User: The target is a DUF5659 domain-containing protein from Eubacteriales: MKDLNKEKDFKKPFMVFSDKLAAYLIFNQVKLLKVRPDIQDFSKNVYIFKNMKEIETLIQEYNDQLALS

The starting design is a 92-residue minibinder: QLSREEFRRLGFKSKKEMDRKIDNFASALREFAEEIRELGLPDDEILSQRFQIERKGKKNYKVVIFEDSDGTIFELKSKDGYDFEVKRIKKQ

Predicted starting complex, target first:
């Protein structure tokens, strides 16, 4: 079995559909690249972030903080 | 009082403060997104993203500054420690 010889994994943008999660990521200095309308609901936004290794940890922290209440 | 170092990666001082600050900023972020969509450039990108702290009396207010590929500057600034306002500054 070939090990995870991954290339350009962090070159794919990371899309966020929640205003609140997007706000959290921005406050934690994740770089916002673009904002686009959601194709399925033009009143909503899709936030497109630079895919950074910190995002997964930040989302876990965000979810954990919500669970602590 | 808020300071430059108050917002830390690992947590907020309390869940109530985190929820309130994030909710208020999320509202401003929606206004920012609507302004970008009104400008109508489908390939418009955010070139820079900066963070500042403004002091007003005993309170510190967070400011997030975006610059898009057209050179337009957007300030998302805390109004009074609760609500965020979007200000557009067109430079070009």
């Amino acid at each position: 079995m070939k090990d995870l010889n991954k290339e350009k994994d962090f070159k794919k943008p990371f899309m966020v559909f929640s205003d609140k999660l997007a706000a959290y990521l921005i406050f934690n200095q994740v770089k916002l690249l673009k904002v686009r309308p959601d194709i399925q609901d033009f009143s909503k936004n899709v936030y497109i972030f630079k895919n950074m290794k910190e995002i997964e940890t930040l989302i876990q922290e965000y979810n954990d903080q919500l669970a602590l209440s | 009082q808020l300071s430059r170092e108050e917002f830390r990666r690992l947590g907020f001082k309390s869940k109530k403060e985190m929820d309130r600050k994030i909710d208020n900023f999320a509202s401003a972020l929606r206004e920012f997104a609507e302004e970008i969509r009104e400008l109508g450039l489908p390939d418009d990108e955010i070139l820079s993203q900066r963070f500042q702290i403004e002091r007003k009396g005993k309170k510190n207010y967070k400011v997030v500054i975006f610059e898009d590929s057209d050179g337009t500057i957007f300030e998302l600034k805390s109004k009074d420690g609760y609500d965020f306002e979007v200000k557009r500054i067109k430079k070009q």

Where do they meet?

Model: The binder's second helix lays I22, F25 and L29 over a hydrophobic patch around target A23, I26 and F27, with salt bridges to target D19 and K20 alongside. Binder I46 and Q49 hydrogen-bond to the target's backbone between V30 and L33. Every structure here is predicted, and every binding outcome is inferred from those structures rather than measured.

User: Binder F32, in the second helix, only grazes target L32 and V35. What does F32V do?

Model: Predicted binding is about the same, so the swap is not kept. Valine has no steady target contact, which suggests the ring contributes little here.

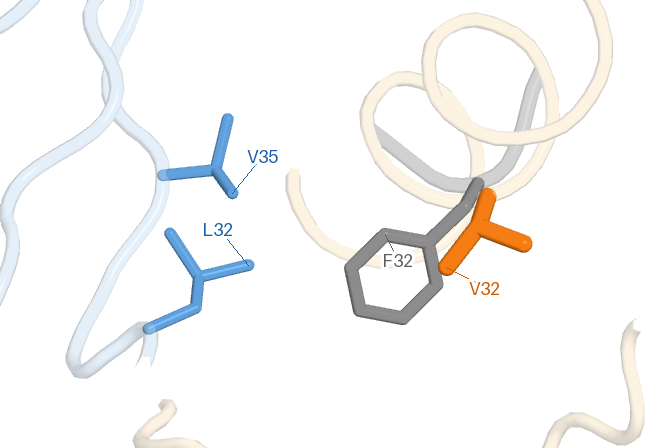
F32V beside target L32 and V35, with the old side chain gray, the new one orange and target residues blue. In every panel, a dashed line is a polar contact in that particular model; the text follows the consensus of the predictions, so the two can differ.

User: In the same helix, A26 rests against target D19. What about A26H?

Model: Computed binding goes down sharply. Histidine touches target D19 and K20, but binder I22 loses target A23. The larger side chain may wedge the helix away from the patch.

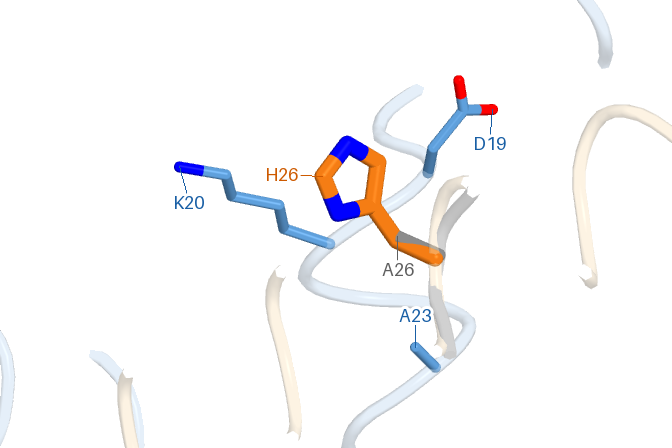
A26H with target D19, K20 and A23.

User: One turn along, binder R30 lies against target D19 and forms a salt bridge with it. How does R30Y fare?

Model: It is predicted to bind worse. Tyrosine hydrogen-bonds to the backbone of target S43, and binder R8 to target N28, but these apparently cannot replace the lost charge pair.

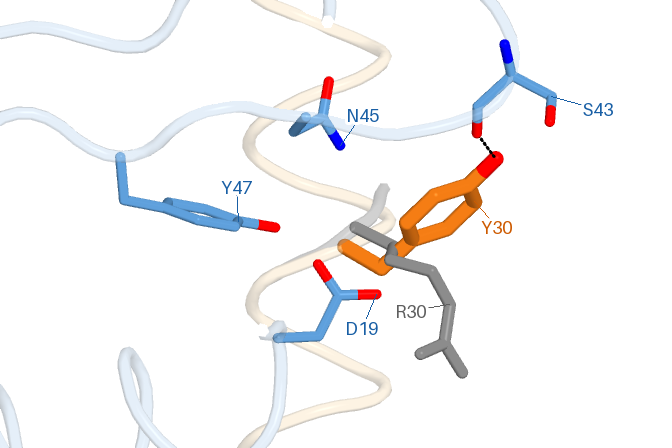
R30Y with target D19, S43, N45 and Y47.

User: Q49, in the binder's first strand, hydrogen-bonds to the backbone of target V30 and L32. What happens with Q49V?

Model: Predicted binding is much weaker, and the binder can no longer be placed reliably. Valine's side chain cannot make those hydrogen bonds, a likely cause.

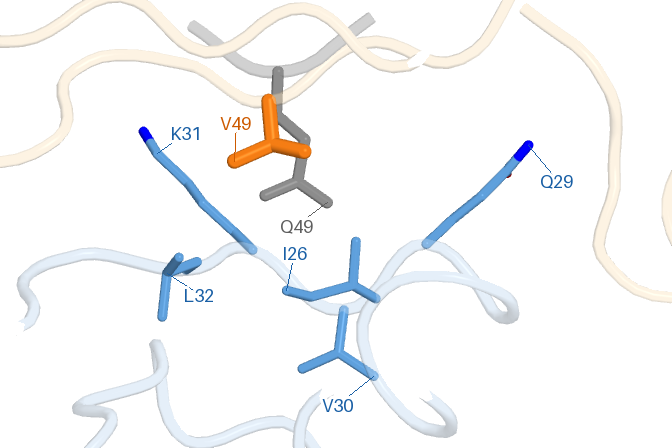
Q49V with target I26 and Q29 through L32.

User: I36, in the second helix, has no lasting contact with the target. And I36T?

Model: The swap is predicted to destabilize the complex. Threonine makes no steady contact either, and a new hydrogen bond from binder R8 to target N28 doesn't explain the drop. The smaller, polar residue may loosen the binder's own packing.

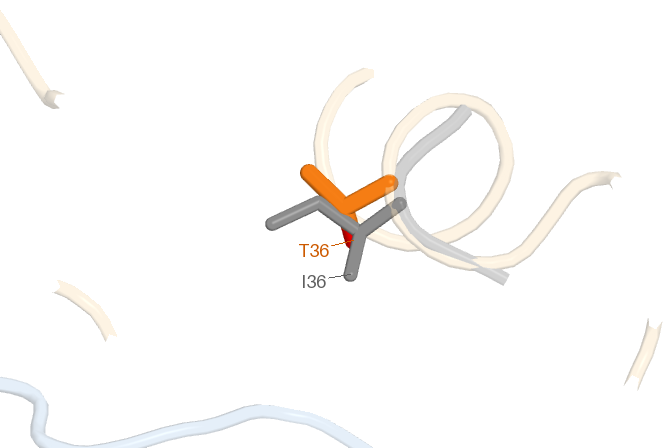
I36T, with no target residue near enough to draw.

User: Back at Q49, with its bonds to target V30 and L32, what does Q49F do?

Model: Computed binding falls steeply, and no trustworthy arrangement of the complex emerges. Small and large hydrophobic residues both fare badly here, pointing to glutamine's amide as the missing feature.

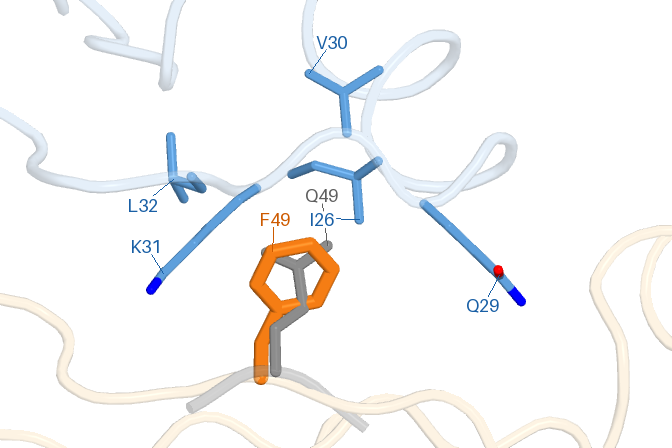
Q49F with target I26 and Q29 through L32.

User: E6, in the binder's first helix, has no regular partner on the target. What about E6P?

Model: Computed binding goes up, and this replaces the start as the working design. Proline packs against target E61 and Q65, while binder L2 reaches target T57, Q60 and E61. Binder F7 loses target F27, and binder R37 its bond to target F42. Removing a negative charge near target E61 may help, as may stiffening the beginning of the helix.

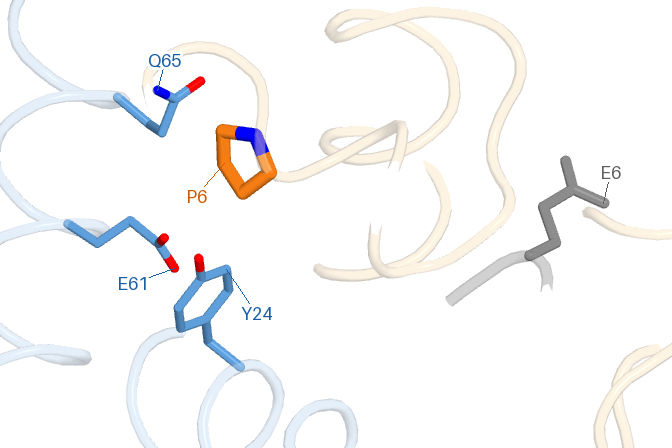
E6P with target Y24, E61 and Q65, the old binder laid onto the new pose.

User: K15, early in the second helix, touches target Q65 and L68 and hydrogen-bonds to the Q65 backbone. How does K15L compare?

Model: Predicted binding holds level, so K15 stays. Leucine retains only the packing against Q65. Binder S3 and R4 lose backbone hydrogen bonds while R9, L10 and M18 gain target contacts, so the changes may cancel.

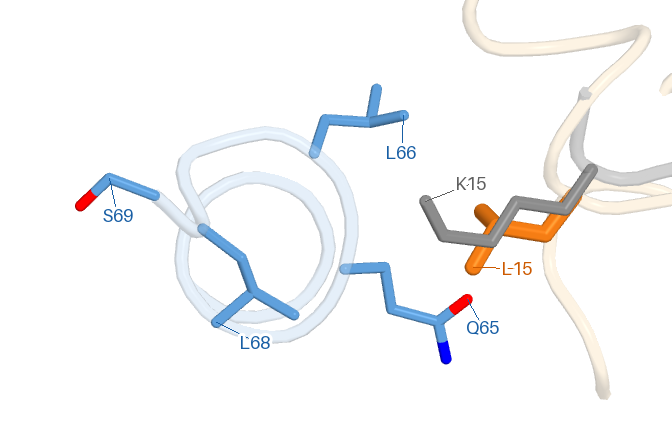
K15L with target Q65, L66, L68 and S69.

User: Further along that helix, I22 nestles against target K20, Y24 and F27. What does I22E do?

Model: The design is predicted to bind far worse, with no dependable placement on the target. Although target K20 offers a positive charge, burying a carboxylate against aromatic rings probably costs too much.

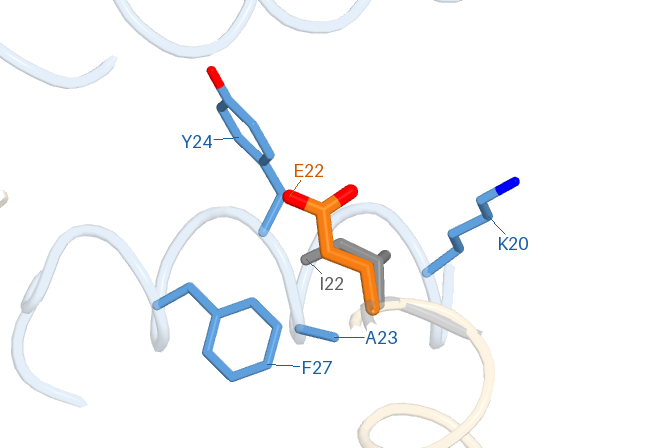
I22E with target K20, A23, Y24 and F27.

User: What if K15E reverses the charge at the position touching target Q65 and L68?

Model: Computed binding is essentially unchanged, and the swap is left out. Glutamate only brushes Q65 and the binder's N-terminus loses contacts, but binder D19 pairs with target K20 and binder K62 meets target F27. Position 15 seems tolerant of different charges.

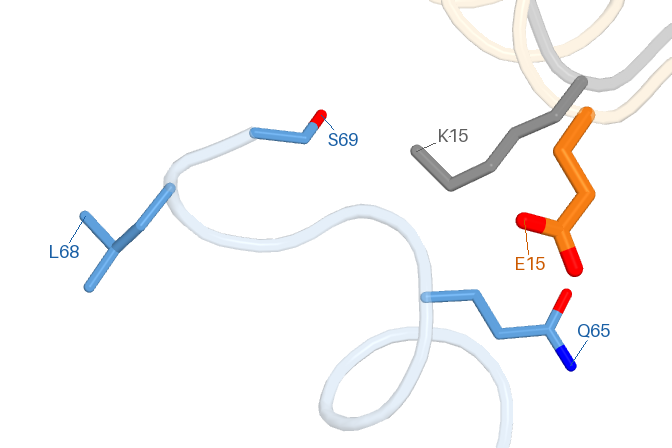
K15E with target Q65, L68 and S69.

User: F51, in the first strand, lies against target I26, F27 and Q29. What comes of F51H?

Model: It is predicted to stabilize the complex, making E6P/F51H the working design. Histidine keeps I26 and Q29 but not F27, and binder A33 eases off target V35. No new contact explains the gain, though a more polar ring may suit target Q29.

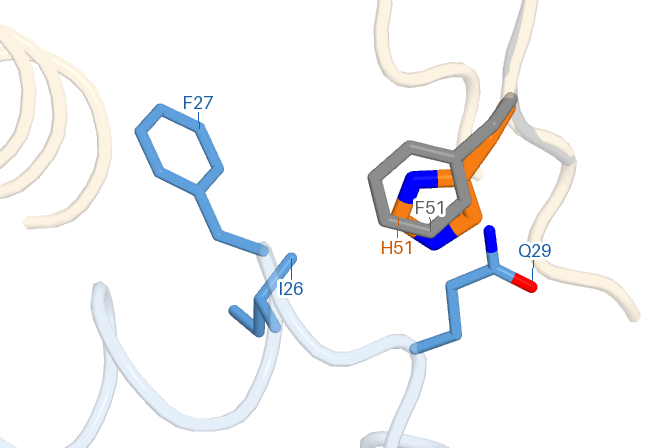
F51H with target I26, F27 and Q29.

User: Binder loop residue D44 just skims target K34 and R36. And D44S?

Model: Predicted binding hardly moves, so D44 remains. Serine skims only K34, and binder L2 loses target Q60. The negative charge seems to matter little here.

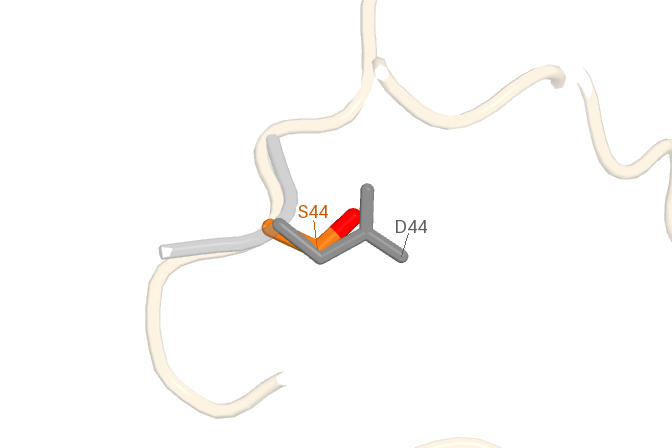
D44S, with no target residue close enough to show.

User: A33, in the second helix, lightly touches target V35 and N45. How does A33R do?

Model: Predicted binding is weaker. Arginine packs against target V35, P37 and N45, but binder R37 loses its hold on P37 and N45. The new arginine appears to displace the existing one.

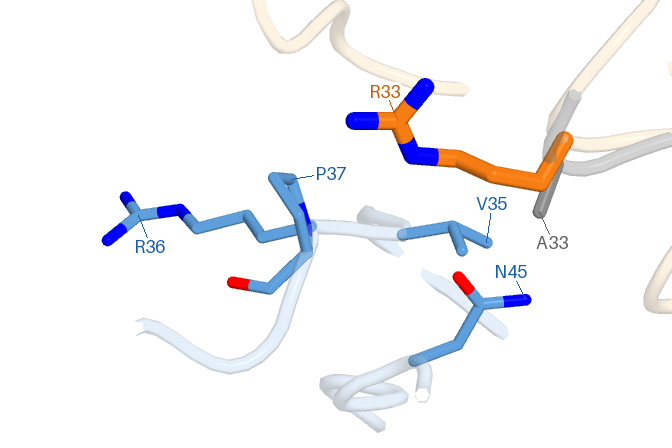
A33R with target V35, R36, P37 and N45.

User: And A33L, at that same spot beside target V35 and N45?

Model: Computed binding goes down a long way. Leucine contacts V35, but binder L29 loses target A22 and A23, and binder A26 loses target K20. Both larger residues disturb other contacts, suggesting little spare room at position 33.

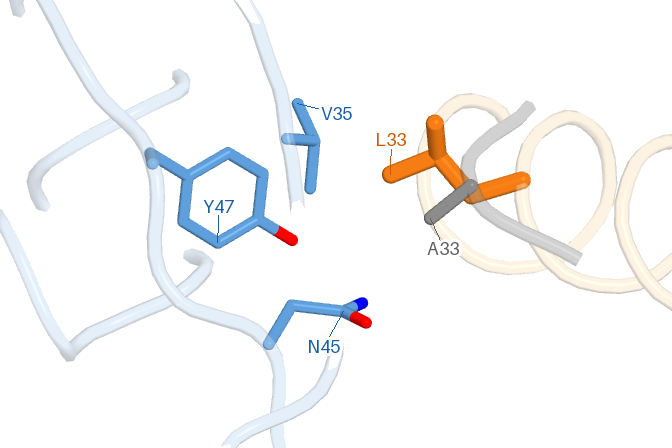
A33L with target V35, N45 and Y47.

User: A28, also in that helix, makes no consistent target contact. What about A28F?

Model: This design is predicted to bind worse. The ring finds no steady target partner, while binder I22, F32 and H51 lose target K20, V35 and Q29, respectively. Its bulk may shift the helix within the binder.

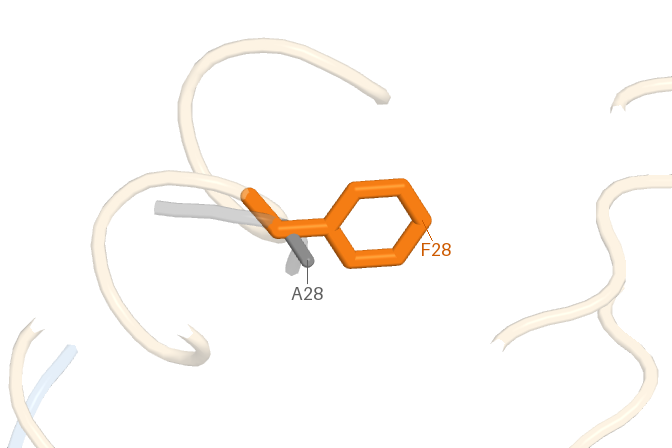
A28F, with no target residue within drawing range.

User: Binder loop residue P42 hydrogen-bonds through its backbone to target R36. What does P42S do?

Model: Predicted binding is stronger, and the swap joins the working design. Serine packs against R36 in place of that bond. Binder A33 settles against target N45, while binder I22 loses target K20. A more flexible loop may let this end of the helix seat better.

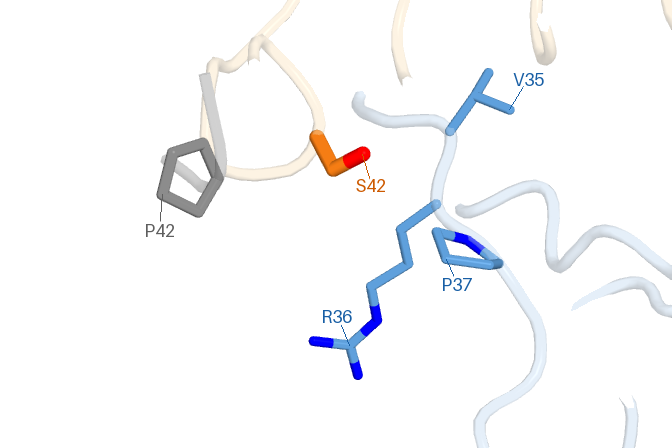
P42S with target V35, R36 and P37.

User: Which design is best overall?

Model: E6P/F51H/P42S is predicted to bind far better than the start, with a confidently modelled interface. Its sequence is: QLSREPFRRLGFKSKKEMDRKIDNFASALREFAEEIRELGLSDDEILSQRHQIERKGKKNYKVVIFEDSDGTIFELKSKDGYDFEVKRIKKQ

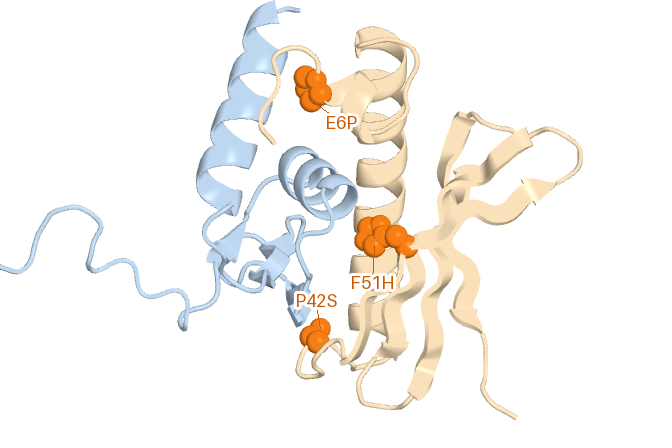
The final complex, with the target pale blue, the binder pale orange and the E6P/F51H/P42S side chains as orange spheres.

User: What does this target want from a binder?

Model: The predictions favor a hydrophobic helix face, binder I22, F25 and L29, over the patch around target A23, I26 and F27. Beside it they favor complementary charges, binder R30 for target D19 and binder D23 for target K20. Binder Q49 supplies an amide for the target's backbone at V30 and L32, and binder R37 reaches target F42 and N45. Among these binder positions, only 22, 30 and 49 are probed by swaps; the others rest on modelled contacts.

Around the edges, the predictions favor proline at binder position 6, serine at 42 and histidine at 51, while 15, 32 and 44 tolerate the swaps tried. They argue against a negative charge at 22, hydrophobic replacements at 49, losing the salt bridge at 30, threonine at 36, and bulky side chains in place of the alanines at 26, 28 and 33.